Biochemist: The target is a CAP domain-containing protein from Flavobacteriaceae, possibly just one domain of it: MIKSQTYSHTEYMIKTNDVSHTNFPERKNFLNERAGAKKVSENLAFGYSSAESVVNGWINSDSHRGAIEGDYTHFEVSAEQEANGYWYFTNIFVKK

The starting nanobody, numbered sequentially like the target, is: QVQLVESGGGLVQAGASLRLSCAASGSIDYSGLSVMGWYRQAPGKQRELVAAIPSSGDIPNYADSVKGRFTISRDRAKNMVYLQMNSLKPEDTAVYYCNFVRHSGRTRTDSWGQGTQVTVSS

Backbone model:
């Protein structure tokens, strides 16, 4: 369930150039209804030349530390490459 | 608008090193979501990204074809980006372009330099 939301938002950001939390209330509601989420948090990034470097950038970020210290139980990451070679990233944390 | 000017290209023999520089002018906003990158385009080929350094975390990253041989670095105070190219091969022959991308609102802004030629003879 979480993966479908991270995937679709990553595609949206690449397609529209809107790198933002646009439509996050809808993603949160979907996860509340379909995955039993009580609490949801979202992180975004871009500008990497490989999927590995996106994950490494996230692991070393304040967003990742906040998620580890937060009261979350599940997460998913989607990373997609745009036509010029840069990678875009959406991560969602959920407490069920 | 950011203006970018590359320098440091030239003709070298295989196995040699070159260092490319990219000077950025104007106001650069490194906050938020931005990246500096190096691309190259060989004759008859598509332009390819070879190295990038995003504004968040400043962790360099590379295409597989140059990993271990090329190093990207950035001096934010001087608005400079560098590409150290070691162990050059004839396959590295291309025009090298510096690139800056920034997302703001629903807008992506790309800035490109005019390029610097690197030619590696066997």
């Amino acid at each position: 369930m979480i993966k479908s939301q991270t995937y679709s938002h990553t595609e949206y950001m690449i397609k529209t150039n809107d790198v933002s939390h646009t439509n996050f209330p809808e993603r949160k509601n979907f996860l509340n209804e379909r995955a039993g989420a009580k609490k949801v948090s979202e992180n975004l990034a871009f500008g990497y030349s490989s999927a590995e470097s996106v994950v490494n950038g996230w692991i070393n970020s304040d967003s990742h530390r906040g998620a580890i210290e937060g009261d979350y139980t599940h997460f998913e990451v989607s990373a997609e490459q745009e036509a010029n070679g840069y990678w875009y990233f959406t991560n969602i944390f959920v407490k069920k | 608008q950011v203006q970018l000017v590359e320098s440091g290209g030239g003709l070298v023999q295989a196995g040699a090193s070159l260092r490319l520089s990219c000077a950025a002018s104007g106001s650069i906003d490194y906050s938020g979501l931005s990246v500096m990158g190096w691309y190259r385009q060989a004759p008859g080929k598509q332009r390819e990204l070879v190295a990038a350094i995003p504004s968040s975390g400043d962790i360099p990253n590379y295409a597989d074809s140059v990993k271990g041989r090329f190093t990207i670095s950035r001096d934010r105070a001087k608005n400079m980006v560098y590409l150290q190219m070691n162990s050059l091969k004839p396959e590295d022959t291309a025009v090298y372009y510096c690139n800056f991308v920034r997302h703001s609102g629903r807008t992506r802004t790309d800035s490109w330099g005019q390029g610097t030629q690197v030619t590696v003879s066997s």

Structural biologist: All structures and effects here come from computation, with nothing measured by experiment.

Biochemist: The first step changes the binder from L to R at position 33, M to L at 36, N to F at 61 and R to G at 108. What do the originals touch?

Structural biologist: On the target, L33 rests against V19 and F46, M36 grazes Y86, N61 hydrogen-bonds to S49 while touching Y48 and S53, and R108 forms a salt bridge with E82. The swaps are predicted to diminish binding greatly, so the start remains the baseline. No reliable pose emerges, but charging a hydrophobic contact and removing two polar anchors could each hurt.

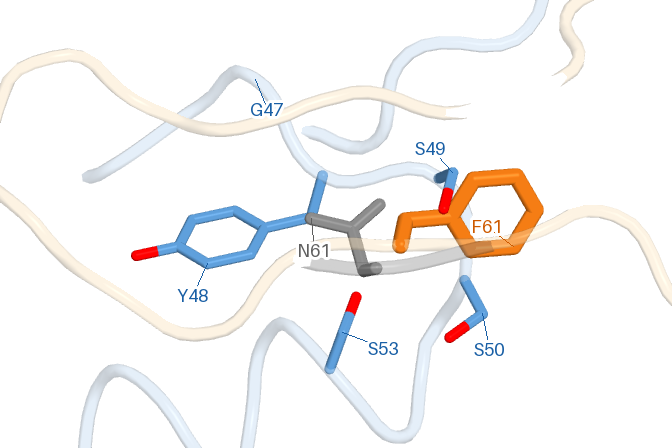
N to F at binder position 61, overlaid on the earlier pose near target Y48, S49 and S53, with the old side chain gray, the new orange and target residues blue. In every panel, a dashed line is a polar contact in that particular model; the text goes by what most predictions agree on, which may be fewer bonds.

Biochemist: What about L to I at position 33 and S to T at 34, in CDR1?

Structural biologist: L33 lies on target V19 and F46, and S34 only brushes F46. This pair is predicted to diminish binding sharply and is dropped. The pose is uncertain, though both newcomers branch next to the backbone, which may strain the loop.

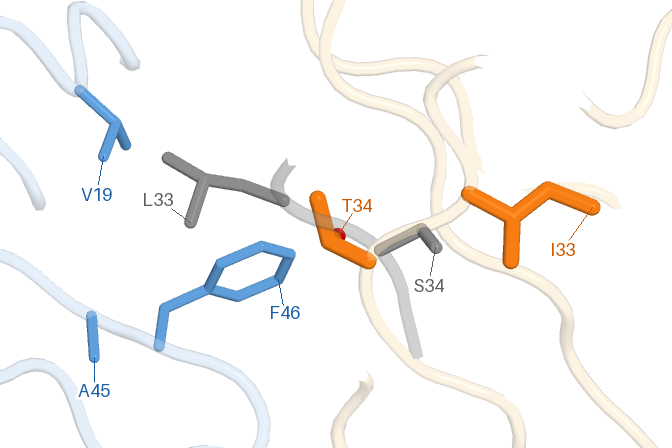
L to I at 33 and S to T at 34, overlaid on the earlier pose by target V19 and F46.

Biochemist: In CDR3, R to Y at position 106 and R to H at 108?

Structural biologist: R106 pairs with target D18 and hydrogen-bonds to Y12; R108 does the same with E82 and Y88. Replacing both is predicted to diminish binding heavily, so they stay. Without a dependable pose, I can only infer that the two acids miss their positive partners.

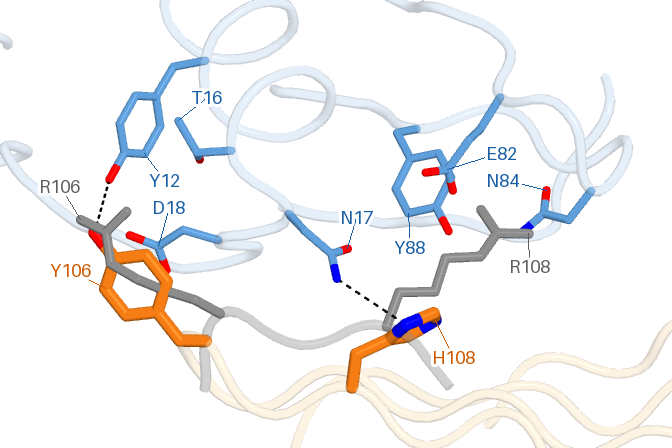
R to Y at 106 and R to H at 108, with target Y12, D18, E82 and Y88.

Biochemist: Next, S to R at position 56, N to Y at 99, G to A at 105 and R to E at 108.

Structural biologist: S56 has no lasting contact, N99 hydrogen-bonds to target Y86, G105 skims target N17 to V19, and R108 meets E82. The set is predicted to diminish binding greatly and is discarded. Its placement is unresolved, but a glutamate facing target E82 would turn attraction into repulsion.

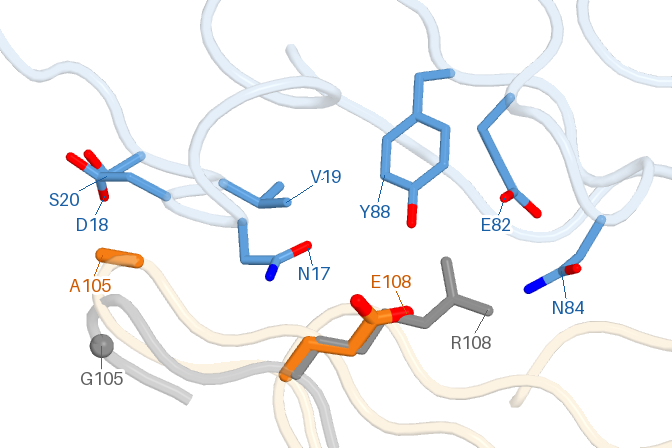
R to E at 108 and G to A at 105, overlaid on the earlier pose near target N17, D18 and E82.

Biochemist: And S to I at position 34, V to A at 35, N to L at 61 and G to A at 105?

Structural biologist: S34 and G105 are marginal contacts, while V35 sits against target F46, G47 and Y86, and N61 bonds to S49. Together the swaps are predicted to diminish binding steeply, leaving the baseline unchanged. No trustworthy pose results. Alanine may underfill the aromatic patch, and leucine's side chain cannot hydrogen-bond.

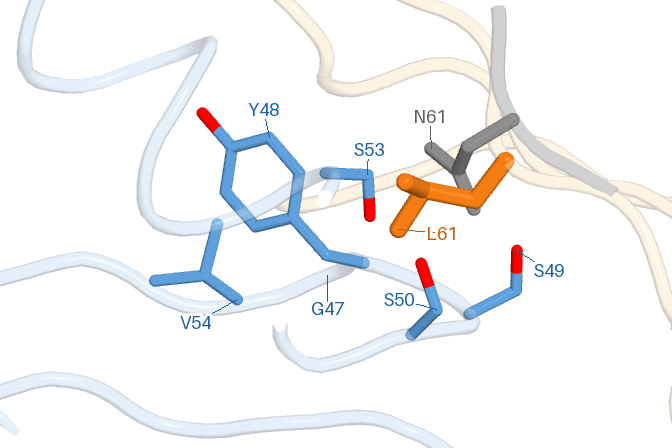
N to L at 61, overlaid on the earlier pose beside target Y48, S49 and S53.

Biochemist: How do N to T at position 61 and H to K at 103 fare?

Structural biologist: N61 holds target S49. H103 nestles among target N17, V19, F46 and Y88, hydrogen-bonding to Y88 and the N17 backbone. The pair is predicted to diminish binding and is not kept. The geometry is unclear, but lysine probably cannot imitate a flat ring that both packs and bonds.

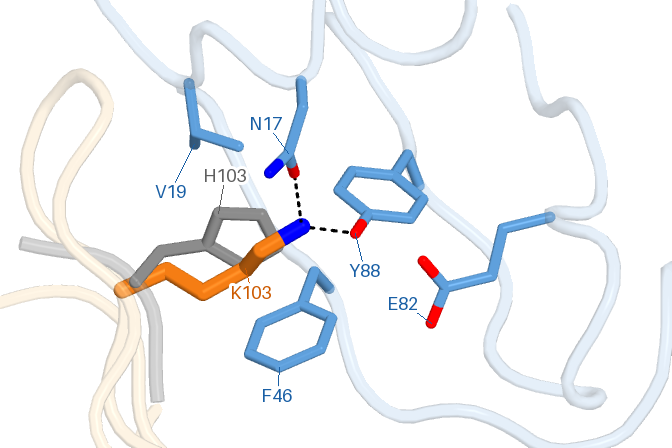
H to K at 103, among target N17, V19, F46 and Y88.

Biochemist: Now G to L at position 37, I to S at 59, H to V at 103 and R to Q at 108.

Structural biologist: G37 lightly meets target Y86, I59 has no steady partner, and H103 and R108 both bond to target Y88. This combination is predicted to diminish binding severely, so we keep the baseline. With no convincing pose, I suspect the lost polar contacts, or leucine crowding Y86.

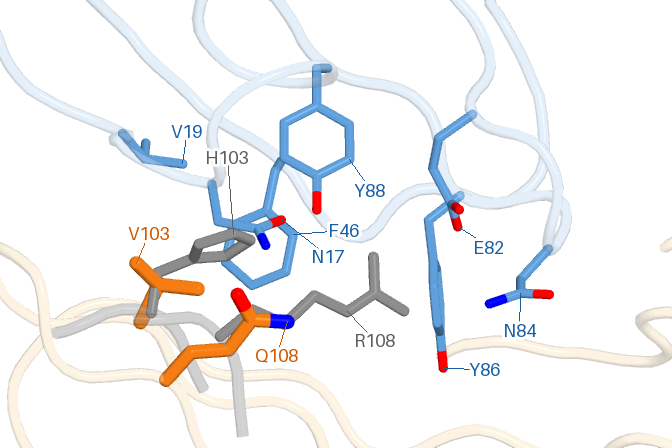
H to V at 103 and R to Q at 108, overlaid on the earlier pose near target F46, E82 and Y88.

Biochemist: What of A to G at position 52, N to R at 61, V to P at 101 and G to N at 105?

Structural biologist: A52 and G105 hardly reach the target, N61 bonds to its S49, and V101 leans on its F46. These are predicted to diminish binding greatly, and none is kept. The model settles on no clear pose; arginine may be too long at 61, and proline could distort CDR3.

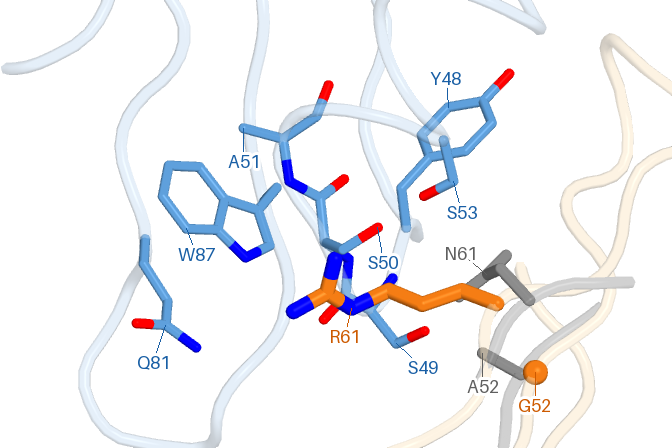
N to R at 61 and A to G at 52, overlaid on the earlier pose near target Y48, S49 and S53.

Biochemist: Then L to V at position 33, N to L at 61, H to L at 103 and R to H at 106?

Structural biologist: Their target partners include F46, S49, Y88 and D18, respectively. Changing all four is predicted to diminish binding drastically, and the baseline stands. The pose is unreliable, but the two new leucines would forfeit hydrogen bonds at separate parts of the site.

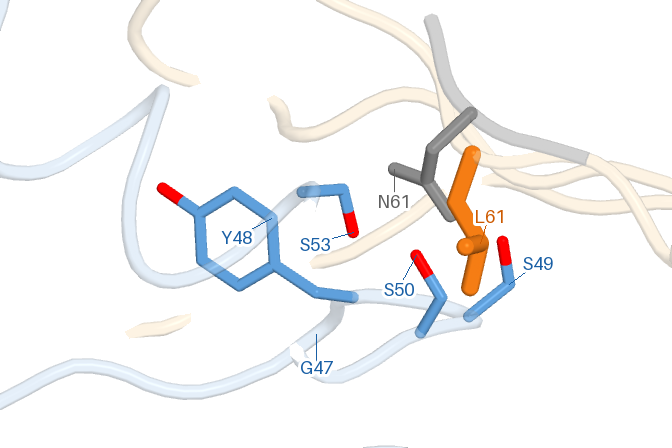
N to L at 61, overlaid on the earlier pose by target G47, Y48 and S49.

Biochemist: Consider N to D at position 99, V to P at 101, R to K at 106 and T to F at 107.

Structural biologist: On the target, N99 bonds to Y86, V101 touches F46, R106 pairs with D18, and T107 grazes N17. The variant is predicted to diminish binding strongly and is set aside. No pose is dependable enough to assign blame, though a buried aspartate or a backbone-restricting proline could be costly.

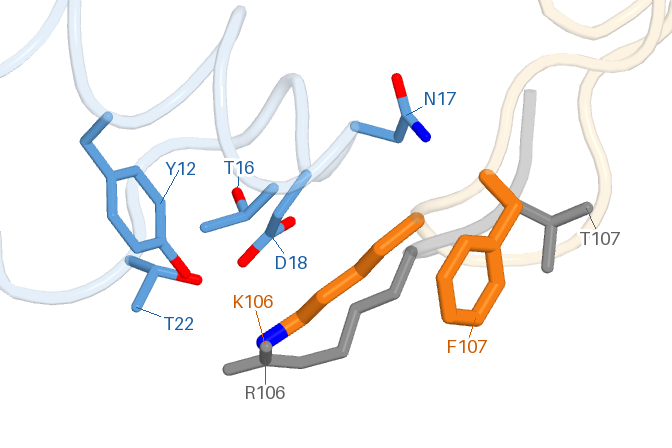
R to K at 106 and T to F at 107, overlaid on the earlier pose near target Y12, N17 and D18.

Biochemist: And V to P at position 35 with N to S at 99?

Structural biologist: Both originals meet target Y86, V35 by packing and N99 by a hydrogen bond. Swapping them is predicted to diminish binding greatly, so both remain. The arrangement is uncertain; serine may fall short of the tyrosine, and proline may reshape CDR1.

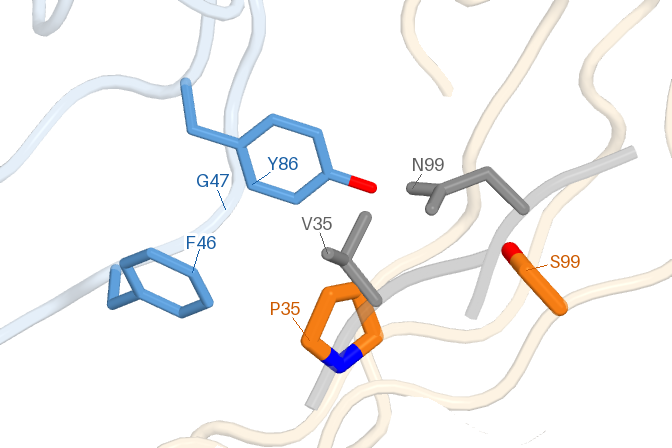
V to P at 35 and N to S at 99, with target F46, G47 and Y86.

Biochemist: What happens with A to I at position 52, P to L at 54, S to N at 56 and R to K at 108?

Structural biologist: A52 skims target G47, S49 and Y86, P54 rests on Y48, S56 has no regular contact, and R108 links E82 and Y88. The step is predicted to diminish binding and is dropped. Lacking a firm pose, I suspect isoleucine is too bulky, or lysine cannot span both of arginine's partners.

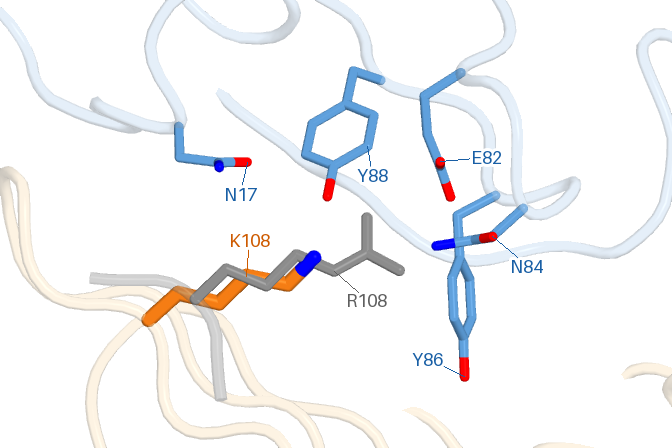
R to K at 108, near target N17, E82 and Y88.

Biochemist: Next come S to P at position 34, S to W at 56, G to K at 105 and R to G at 106.

Structural biologist: Only R106 engages the target firmly, at D18 and Y12. Still, the set is predicted to diminish binding sharply and is not adopted. No credible pose appears, but moving glycine and adding proline could alter two loops' shapes.

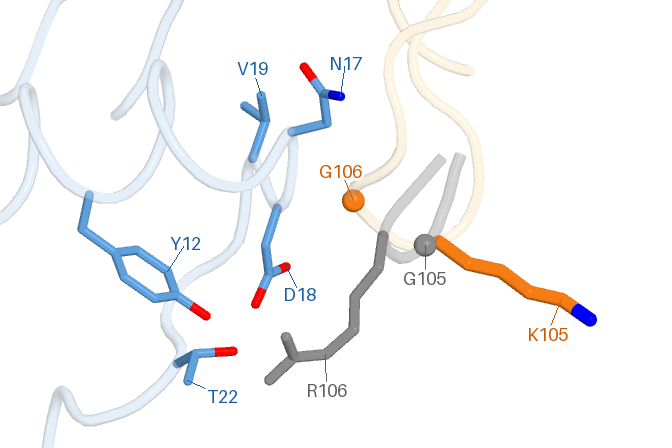
R to G at 106 and G to K at 105, overlaid on the earlier pose near target Y12, D18 and V19.

Biochemist: How about L to I at position 33 with P to A at 54?

Structural biologist: L33 covers target V19 and F46, and P54 touches Y48. The two are predicted to diminish binding heavily, so the baseline holds. Again the pose is unresolved. Isoleucine at 33 recurs from the second step, hinting at a poor fit without proving it.

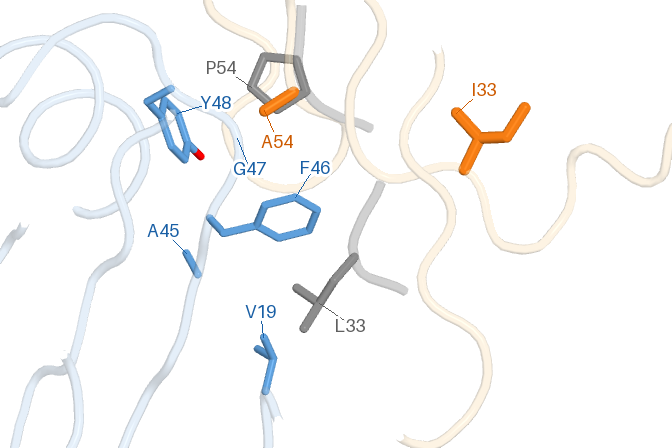
P to A at 54 and L to I at 33, overlaid on the earlier pose near target V19, F46 and Y48.

Biochemist: And L to M at position 33 with R to Q at 106?

Structural biologist: L33 has that same hydrophobic patch, and R106 has target D18 and Y12. This pair is predicted to boost binding and becomes the baseline. M33 keeps target V19 and F46 and adds L44 and A45, while Q106 merely rests against D18. Binder Y39 loses its bond to the target's N84 backbone, but binder Q46 gains one to N84. Methionine's flexible, unbranched chain plausibly covers the patch better, though neither swap is tested alone.

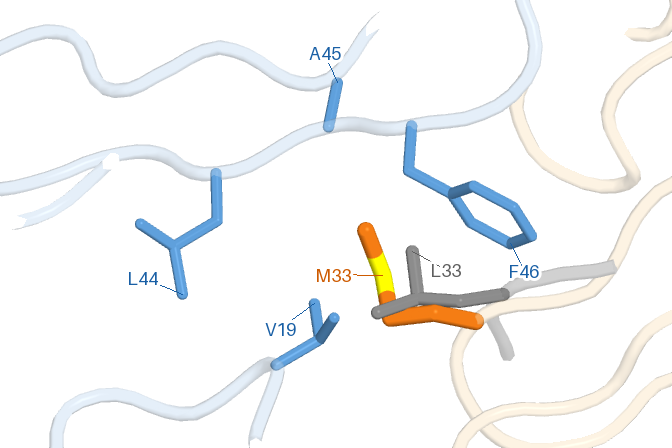
L to M at 33, against target V19, L44, A45 and F46.

Biochemist: From there, P to R at position 54, S to E at 56, S to R at 104 and Q to K at 106?

Structural biologist: P54 now lies on target G47 and Y48, S56 brushes Y48, S104 has no steady partner, and Q106 touches D18. The four are predicted to boost binding greatly and all enter the baseline. R54 keeps the packing and adds hydrogen bonds to target Y48 and the F46 backbone, perhaps explaining much of the gain. E56 and R104 make no lasting contact, and K106 touches D18 without a salt bridge. Binder R108 also gains a bond to target N17.

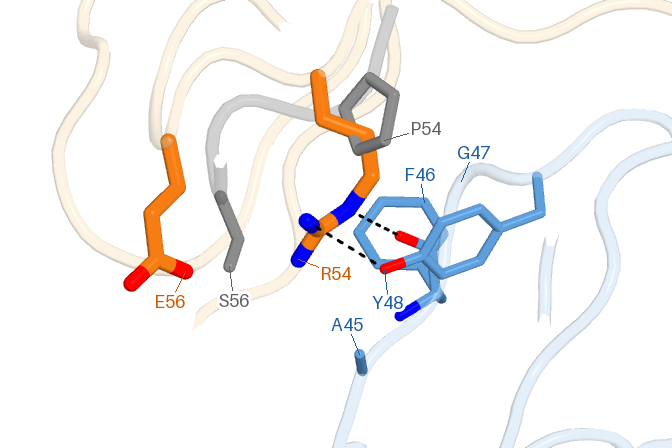
P to R at 54 and S to E at 56, near target F46, G47 and Y48.

Biochemist: Now V to T at position 35, A to N at 52, R to K at 54 and N to F at 99.

Structural biologist: V35, A52 and N99 all contact target Y86, and R54 bonds to F46 and Y48. These swaps are predicted to diminish binding severely and are discarded. No reliable pose remains; the surroundings of Y86 may be disrupted, and lysine offers fewer hydrogen-bond donors than arginine.

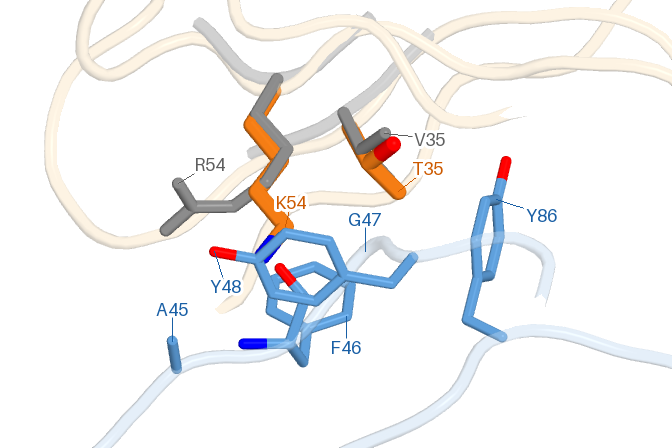
R to K at 54 and V to T at 35, overlaid on the earlier pose near target F46, Y48 and Y86.

Biochemist: What about R to N at position 54 and V to M at 101?

Structural biologist: R54 spans target F46 to Y48, and V101 touches F46 and Y86. The pair is predicted to diminish binding greatly, so the baseline stays. N54 keeps only the Y48 bond, probably being too short for the rest. M101 retains both partners, but binder V35 and G37 lose contact with Y86, perhaps displaced by its bulk.

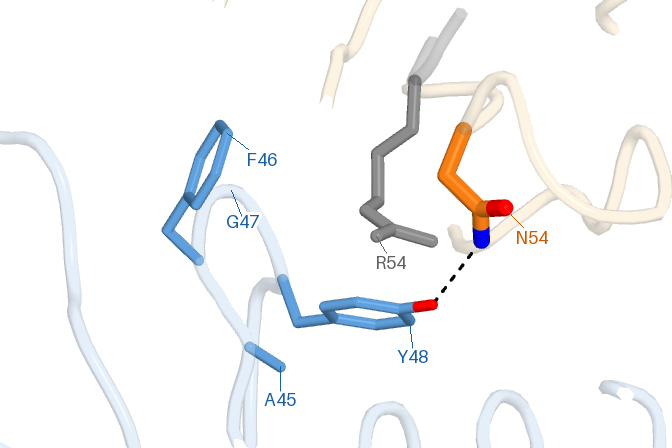
R to N at 54, beside target F46, G47 and Y48.

Biochemist: And G to K at position 105 with K to R at 106?

Structural biologist: G105 now forms a backbone-to-backbone hydrogen bond with target V19, and K106 touches D18. The swaps are predicted to diminish binding steeply, and neither is kept. R106 regains the salt bridge to target D18 and the bond to Y12, but K105 loses the V19 bond, and binder L49 loses a backbone bond to target N84. Glycine may permit a loop shape worth more than that salt bridge.

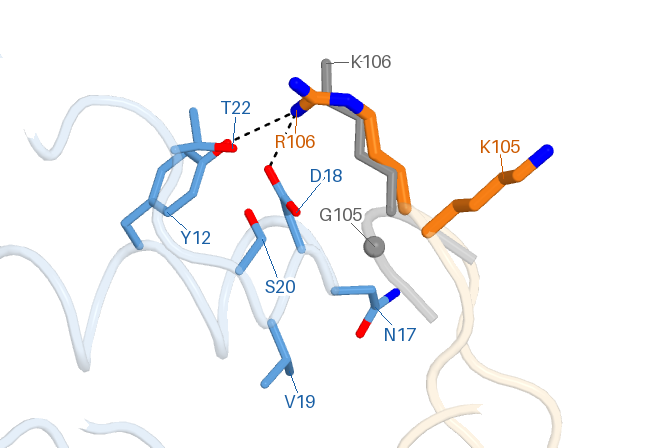
K to R at 106 and G to K at 105, near target Y12, D18 and V19.

Biochemist: Which design comes out best overall?

Structural biologist: The one carrying M33, R54, E56, R104 and K106. It is predicted to bind far better than the start, with a moderately confident interface: QVQLVESGGGLVQAGASLRLSCAASGSIDYSGMSVMGWYRQAPGKQRELVAAIRSEGDIPNYADSVKGRFTISRDRAKNMVYLQMNSLKPEDTAVYYCNFVRHRGKTRTDSWGQGTQVTVSS

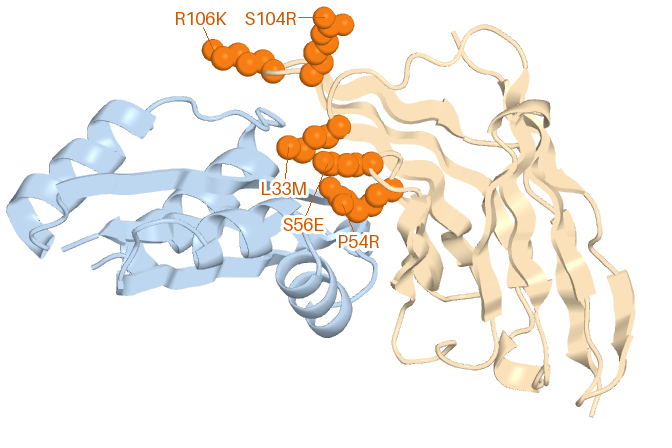
The final complex, with the target pale blue, the binder pale orange and side chains that differ from the start as orange spheres.

Biochemist: So what does this target want from a binder?

Structural biologist: Swaps always come in groups, so individual preferences are inferences. The predictions favor hydrophobic cover for target F46 and Y86: flexible methionine at binder position 33, valines at 35 and 101, and framework Y39 and L49, with small G37 and A52 close by.

Around that, they favor well-placed polar groups: a long arginine at 54 for the target's F46 backbone and Y48, asparagines at 61 and 99 for S49 and Y86, histidine at 103 for Y88, and arginine at 108 for E82. Glycine suits 105, against the target's V19 backbone, while 106 needs no salt bridge.

They disfavor branching next to the backbone at 33, proline at 35 or 101, shorter residues at 54, replacing the polar anchors, and gaining one salt bridge at the expense of backbone hydrogen bonds.